The target is a thioesterase domain-containing protein from Eubacteriales.

Target sequence: MKALYERIRSSFDRQNFLALLGAELESVELGRVVISCRRREDLTQQQGFLHGGVVTSIADVTCGYTALTVIPERQEVLTVEFKINLLRPVTGRKIIAAGSVVKAGSSPVITEAEVTDADSGKPAAKMLATMIPAAKKEEPV

Starting minibinder: GEVVAEEPRSVIFDTKEDADEQLKLVEKGEVFFDKKYDITPLAYNVTELPDGSYQVTVNVQLTEK

Co-folded model of the target and the binder:
Amino acid sequence: MKALYERIRSSFDRQNFLALLGAELESVELGRVVISCRRREDLTQQQGFLHGGVVTSIADVTCGYTALTVIPERQEVLTVEFKINLLRPVTGRKIIAAGSVVKAGSSPVITEAEVTDADSGKPAAKMLATMIPAAKKEEPV
Amino acid sequence: GEVVAEEPRSVIFDTKEDADEQLKLVEKGEVFFDKKYDITPLAYNVTELPDGSYQVTVNVQLTEK
Repeated sequence: MKALYERIRSSFDRQNFLALLGAELESVELGRVVISCRRREDLTQQQGFLHGGVVTSIADVTCGYTALTVIPERQEVLTVEFKINLLRPVTGRKIIAAGSVVKAGSSPVITEAEVTDADSGKPAAKMLATMIPAAKKEEPV
Repeated sequence: GEVVAEEPRSVIFDTKEDADEQLKLVEKGEVFFDKKYDITPLAYNVTELPDGSYQVTVNVQLTEK
């Protein structure tokens, strides 16, 4: 049986979009995943703030991997829905998204993510998300 | 490295079966990763809550890398 960390790390490393964003996996625990993403000039909106779409994408992925820590090994997750409040512009050098489980069950799994500007320590966003387990693709030979 | 904290981690499940399954995963070895700390699980339990749900608690020790 693969360790939970190896499961999450492998999935994270295969996401081309996370590589594009430069997202980094900071920690993995039962019911908690932390992901960071640096604010680069090519990820900013027209006023120089980190684009809200980037903040949203990191929060969503964080919620998804958080859900994976509490579902059976042979499954993946899909986002069904989420709500995000973008609370403050991000002007610091990176964001930190910390996910937690609100309610674990066989389906759905409800998670939340708190996104923080790492320089100021102030909240930048809060997401509540609904995740469902999905069948895992067959592993390559 | 220096031990800097011992902290609880908790997740609540609807059924005992789900909680026990997740506890088994935690018991099987190193499931934790953190860039700054080595995380060592010290104790694990499942507690039935008054509303009939089940809380898995893991006490962890954080050690500087």

All structures and binding changes described here were computed, and none was measured in the lab.

## Mutant 1: V11P/F13L

Against the target, V11P/F13L, in the binder's first strand, made for a worse predicted binder and was dropped. Neither this mutant nor the starting design could be placed reliably on the target, so contacts offered no explanation. Proline lacks a backbone NH and may have disturbed the strand.

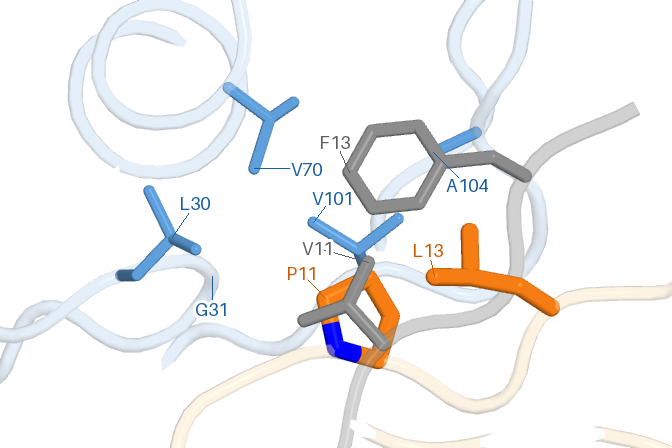
V11P/F13L with target Leu30, Val70 and Val101, showing old side chains in gray, new ones in orange and target residues in blue. Here and below, any dashes link polar atoms that lie close in one sampled model; the text goes by what most predictions agree on, which may be fewer bonds.

## Mutant 2: F13L/V26L/V31T/F33E

With F13L/V26L/V31T/F33E applied across the first strand, the helix and the following loop, predicted binding was reduced. The binding mode was still uncertain, and no single replacement could be blamed. The starting design remained the parent sequence.

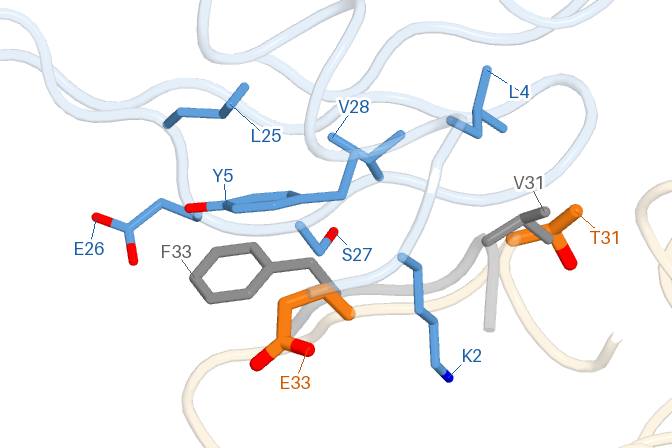
F33E and V31T with target Leu4, Tyr5 and Leu25 through Val28.

## Mutant 3: F33W

Modelled binding after the loop replacement F33W was stronger, and a well-defined complex emerged. Binder Trp33 lay against target Tyr5, on a helix, and Leu25 through Val28, on a strand, with its backbone hydrogen bonded to target Ser27 and Val28. The larger ring probably spanned the helix and strand better than phenylalanine. This mutant became the parent sequence.

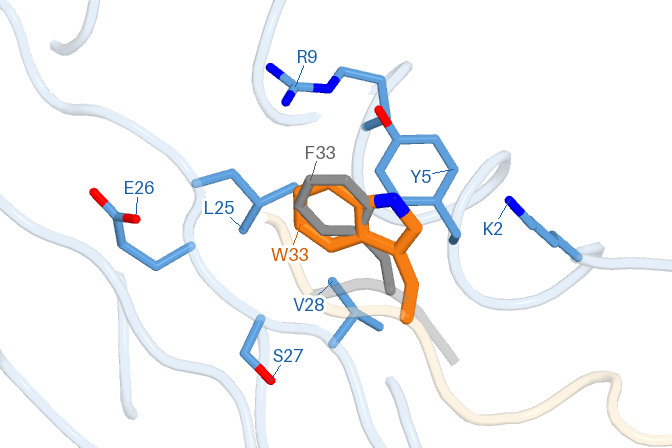
F33W with target Tyr5, Arg9 and Leu25 through Val28.

## Mutant 4: E21Q/D34K

Where E21Q/D34K was made, predicted affinity climbed, and both replacements were carried forward. In the binder helix, Gln21 reached target Pro72, whereas Glu21 had lacked a consistent partner. In the loop, binder Asp34 had hydrogen bonded to target Ser27; Lys34 instead rested against it and formed a salt bridge with target Glu29. Either replacement could have supplied the gain, which came despite lost backbone hydrogen bonds to target Ala104 and Leu30.

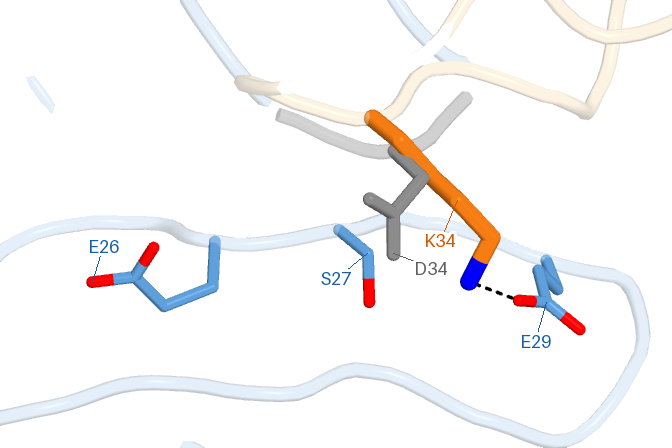
D34K with target Glu26, Ser27 and Glu29.

## Mutant 5: F32Y/W33Y/K34D/V60L

The computed affinity of F32Y/W33Y/K34D/V60L came out ahead of the parent sequence. In the binder loop, Tyr32 stayed against target Glu29, and Tyr33 kept much of the tryptophan's footprint, including target Tyr5, Arg9 and Leu25 and the backbone bond to Val28. Returning to Asp34 gave up the salt bridge with target Glu29, a residue that Leu60, in the binder's third strand, now reached. Binder Asp14 also regained its backbone bond to target Ala104. The contributions could not be separated, and the whole set was kept.

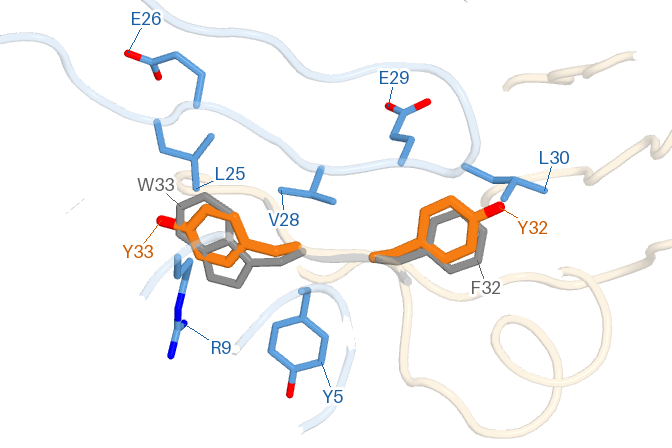
W33Y and F32Y with target Tyr5, Arg9, Leu25, Val28 and Glu29.

## Mutant 6: I12L/L60Y

The I12L/L60Y mutant, modelled with the target, seemed a much weaker binder and was discarded. Leu12, in the binder's first strand, preserved the backbone bond to target Ala104, while binder Tyr60 kept the contact with target Glu29 and added a hydrogen bond to it. These contacts did not explain so large a drop.

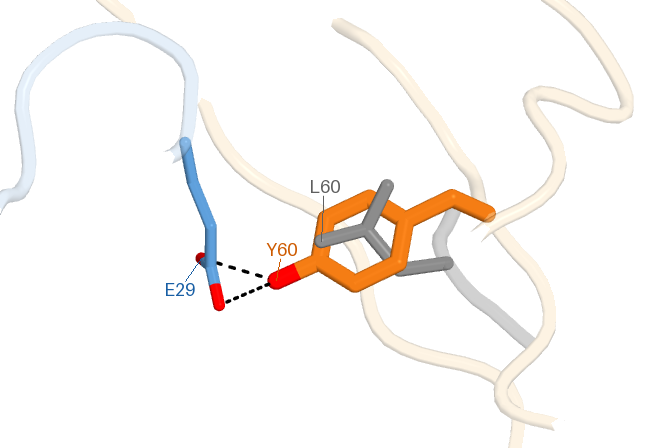
L60Y with target Glu29.

## Mutant 7: I12V/V31I/D34L/K35E

Against the target, I12V/V31I/D34L/K35E made for a far worse predicted binder, with no dependable binding mode. In the parent sequence, which was retained, loop residue Val31 nestled among target Leu4, Glu29 and Leu30, and Lys35 formed salt bridges with target Glu24 and Glu26. A glutamate facing those acids would probably be repelled, although the other replacements may also have contributed.

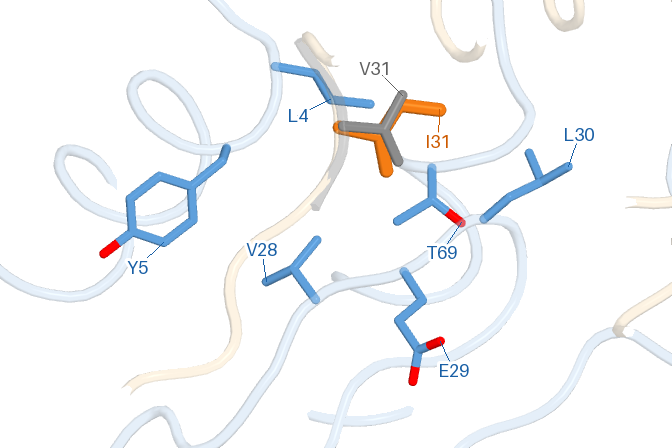
V31I with target Leu4, Tyr5, Glu29 and Leu30.

## Mutant 8: S10D/L62F

With S10D/L62F applied, predicted binding was enhanced, and the pair joined the parent sequence. Binder position 10, in the first strand, had no persistent target contact as serine or aspartate. In the third strand, Phe62 just grazed target Glu29, where Leu62 had made no lasting contact, and binder Val56 lost touch with target Leu30. The contacts left the improvement unexplained.

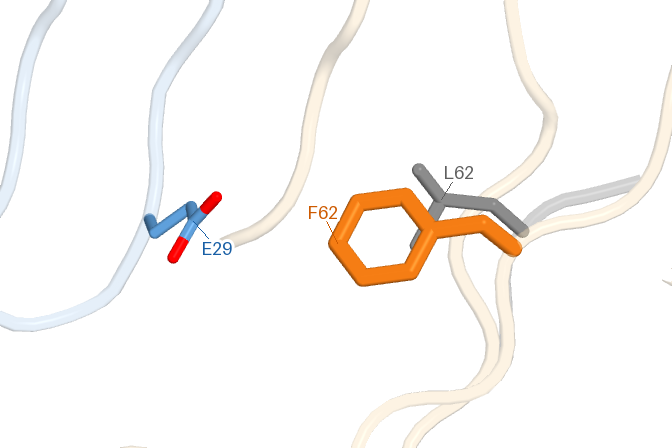
L62F with target Glu29.

## Mutant 9: V26R

Modelled binding after V26R, in the binder helix, was much weaker, so valine stayed. Val26 had only brushed target Leu30. The arginine reached target Leu4 and hydrogen bonded to the backbone of target Thr69, but brought its positive charge close to target Arg7. Meanwhile, binder Gln22 lost its own bond to Thr69, and binder Glu30 lost its backbone bond to target Leu4. Repulsion and the displacement of existing contacts plausibly outweighed the new ones.

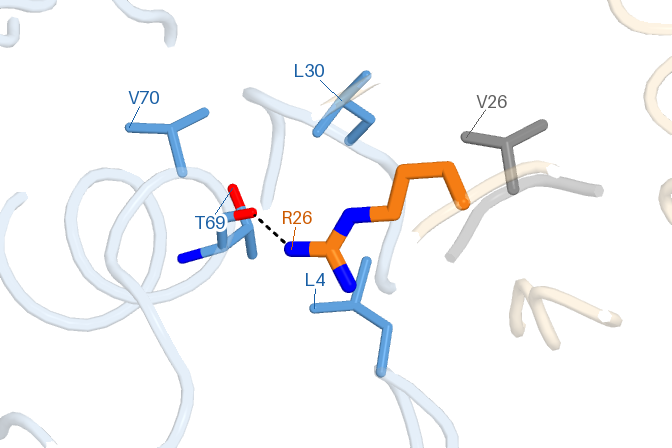
V26R with target Leu4, Leu30, Thr69 and Val70.

## Mutant 10: Y33E

Where Y33E was made, predicted affinity slipped, and tyrosine was retained. Binder Glu33 kept the backbone bond to target Val28, still touched target Tyr5 and gained a salt bridge with target Lys2. However, it gave up the ring's packing against target Arg9, Leu25, Ser27 and Val28. This single replacement suggested that broad aromatic coverage was worth more here than a charge pair.

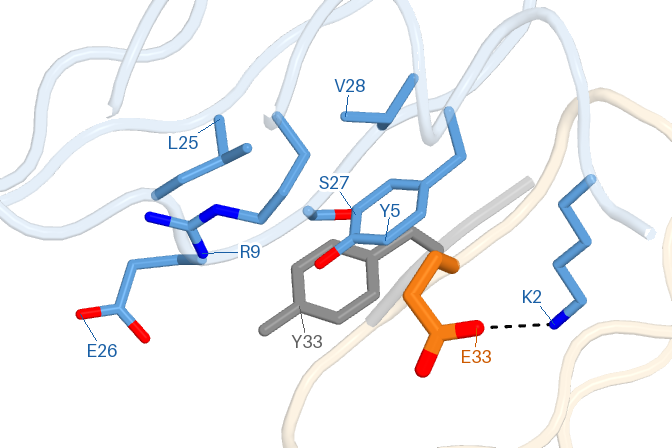
Y33E with target Lys2, Tyr5, Arg9, Leu25 and Val28.

## Mutant 11: L25F/E30L

The computed affinity of L25F/E30L came out far behind the parent sequence, and the pair was rejected. Leu25, in the binder helix, had lightly touched target Leu4, while Glu30, in the loop, had lain against target Ala3 and bonded backbone to backbone with target Leu4 and Tyr5. The mutant could no longer be positioned reliably. Added bulk or an altered loop might have disrupted that pairing.

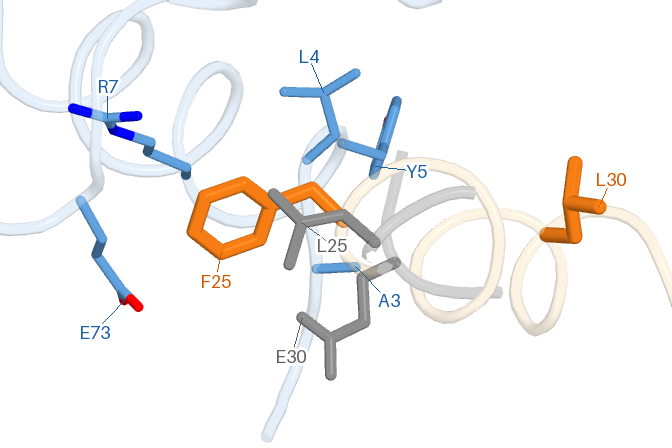
L25F/E30L with target Ala3, Leu4, Tyr5 and Arg7.

## Mutant 12: Q22F

The Q22F mutant, modelled in the complex, appeared to be a much weaker binder and was not kept. From the binder helix, Gln22 had contacted target Leu30 and Val70 while hydrogen bonding to the backbone of Thr69. Phenylalanine touched all of these and target Ile71, but its ring could not supply the hydrogen bond. Binder Asp14 also lost its backbone bond to target Ala104. The glutamine amide probably helped position the helix in a way that extra hydrophobic surface could not.

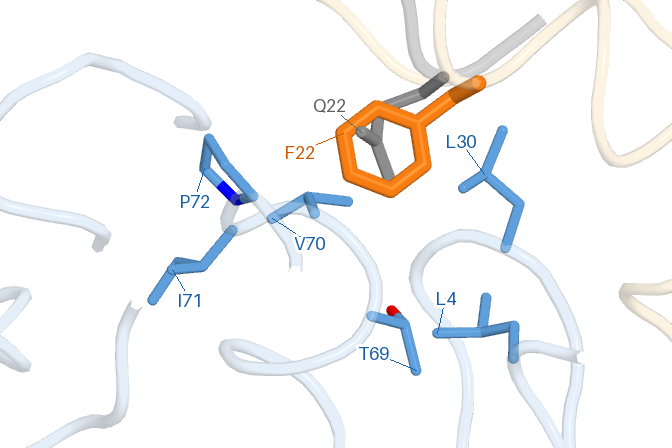
Q22F with target Leu30, Thr69, Val70 and Ile71.

## Mutant 13: L60I

Against the target, L60I made for an essentially unchanged binder in the prediction. Both isomers only skimmed target Glu29 from the binder's third strand, so moving the side-chain branch presumably mattered little. The parent sequence kept Leu60.

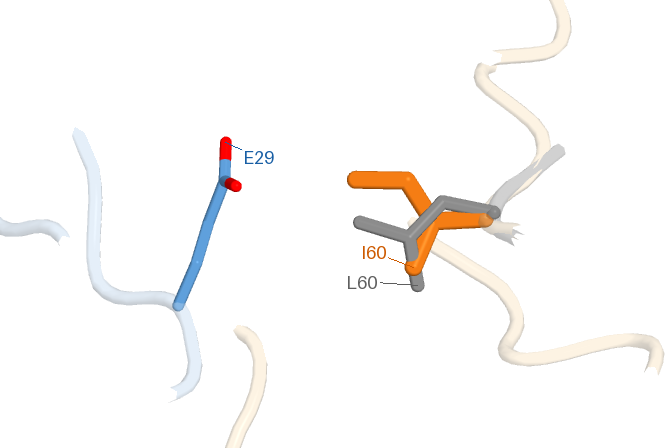
L60I with target Glu29.

## Mutant 14: V31G/Y32F

With V31G/Y32F applied in the loop, expected binding was sharply reduced, and the parent sequence stood. Gly31 formed a backbone bond to target Tyr5 but lost valine's packing against target Leu4, Glu29 and Leu30. Binder Phe32 took over those partners, where Tyr32 had touched only Glu29, and binder Glu30 lost its hold on target Ala3, Leu4 and Tyr5. The loop seemed to have rearranged, perhaps because glycine left a gap and added flexibility, though it was not tested alone.

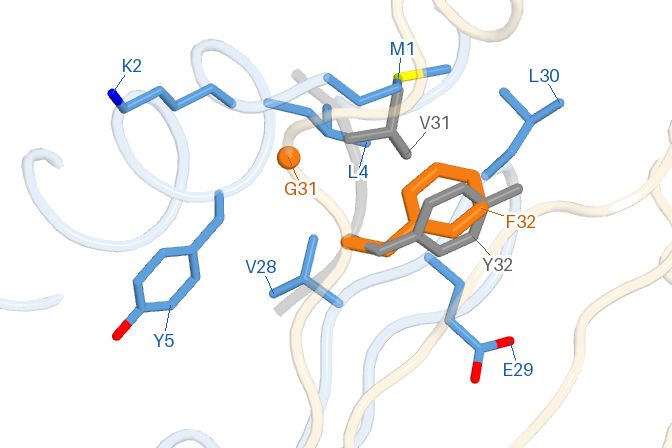
V31G/Y32F with target Leu4, Tyr5, Glu29 and Leu30.

## Mutant 15: K35R

Predicted binding after K35R was about the same, and lysine stayed in the loop. Arginine reproduced its salt bridges with target Glu24 and Glu26, its packing against target Leu25 and Glu26, and its backbone bond to Glu26. Either long, positive side chain apparently suited this acidic stretch of strand.

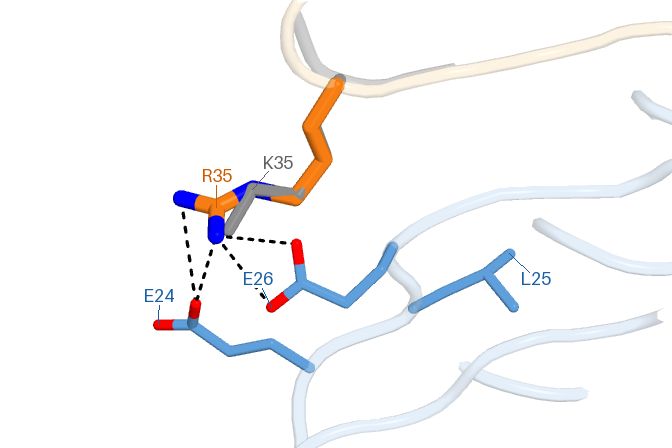
K35R with target Glu24, Leu25 and Glu26.

## Mutant 16: V11I/E30D

Where V11I/E30D was made, computed affinity fell steeply, and neither replacement was adopted. Ile11, in the binder's first strand, met target Leu30 and Val101 just as valine had. Binder Asp30, however, touched target Met1 and lost the glutamate's contact with target Ala3 and backbone bonds to Leu4 and Tyr5. That made the loop replacement the likelier cause, without isolating it.

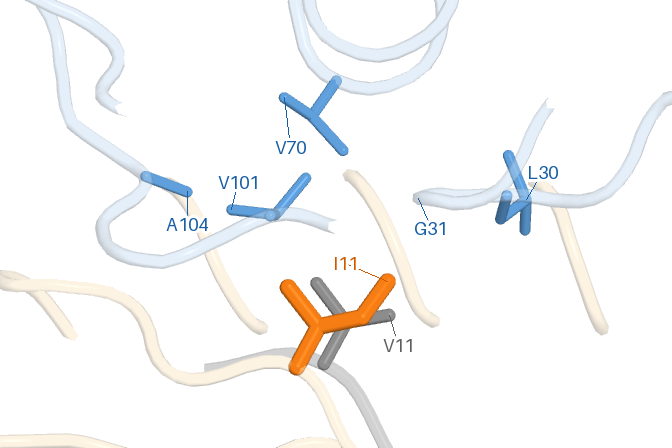
V11I with target Leu30, Val70 and Val101.

## Mutant 17: E30L/K35H

The predicted affinity of E30L/K35H came out behind the parent sequence, which was retained. Binder Leu30 touched target Met1 and Ala3 and kept the backbone bond to target Leu4, but not to Tyr5. Binder His35 hydrogen bonded to target Glu26 without forming lysine's salt bridges, as expected of a mostly neutral side chain. Binder Tyr33 also lost part of its packing, so the loop may have loosened in several places.

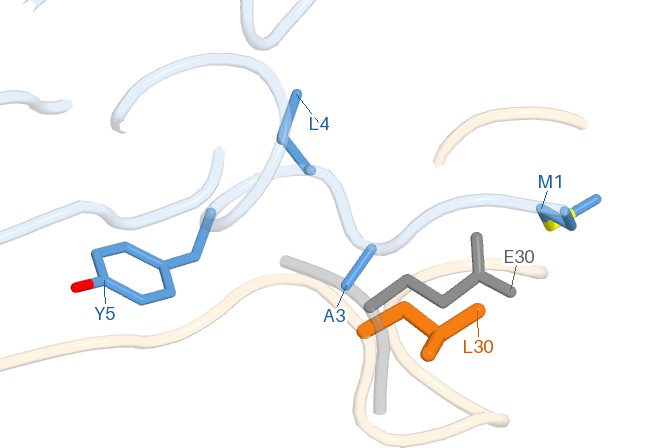
E30L with target Met1, Ala3, Leu4 and Tyr5.

## Mutant 18: I12A/Y33E

The I12A/Y33E mutant, modelled with the target, looked like a far weaker binder and was set aside. Binder Glu33 kept only the contact with target Tyr5 and the backbone bond to Val28, this time without a salt bridge to target Lys2. Binder Ala12, like isoleucine, scarcely met target Ala104. The drop exceeded that of Y33E alone, hinting that Ile12 mattered indirectly, perhaps by supporting the first strand.

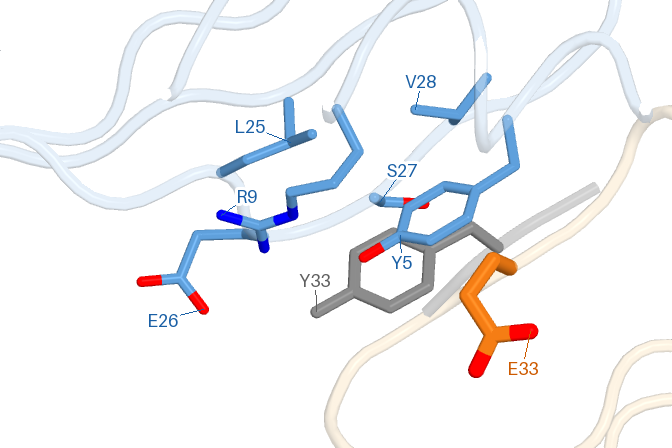
Y33E with target Tyr5, Arg9 and Leu25 through Val28.

## The best design and what the target wants

Mutant 8 was the best design, with far better predicted binding than the start and a confidently modelled interface. Its net replacements were S10D/E21Q/F32Y/F33Y/V60L/L62F.

Final sequence: GEVVAEEPRDVIFDTKEDADQQLKLVEKGEVYYDKKYDITPLAYNVTELPDGSYQVTVNLQFTEK

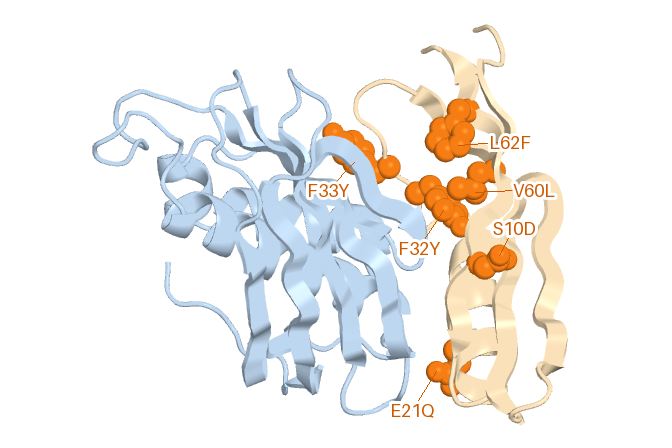
The whole final complex, with the target in pale blue, the binder in pale orange and side chains that differ from the start as orange spheres.

The predictions favored an interface built around binder loop residues 30 to 35, with backbone hydrogen bonds to target Leu4, Tyr5, Glu26 and Val28. Position 33 did best with tryptophan or tyrosine spanning target Tyr5 and the nearby strand. Position 35 suited lysine or arginine facing target Glu24 and Glu26. Binder Glu30 and Val31 seemed best left alone, although both were only replaced alongside other residues.

Outside the loop, the models favored binder Gln22, which combined packing with a hydrogen bond to the backbone of target Thr69, and a compact valine over arginine at position 26. Binder Val11 and Phe13 covered a hydrophobic patch of target Leu30, Val70, Val101 and Ala104, while binder Asp14 paired with target Lys103 and the backbone of Ala104.

The predictions argued against glutamate at binder position 33, a bulky ring at 22, a positive charge near target Arg7 and, less directly, losing the positive charge at 35. New contacts did not guarantee better predicted binding, particularly when they came at the cost of the loop's backbone pairing or aromatic packing.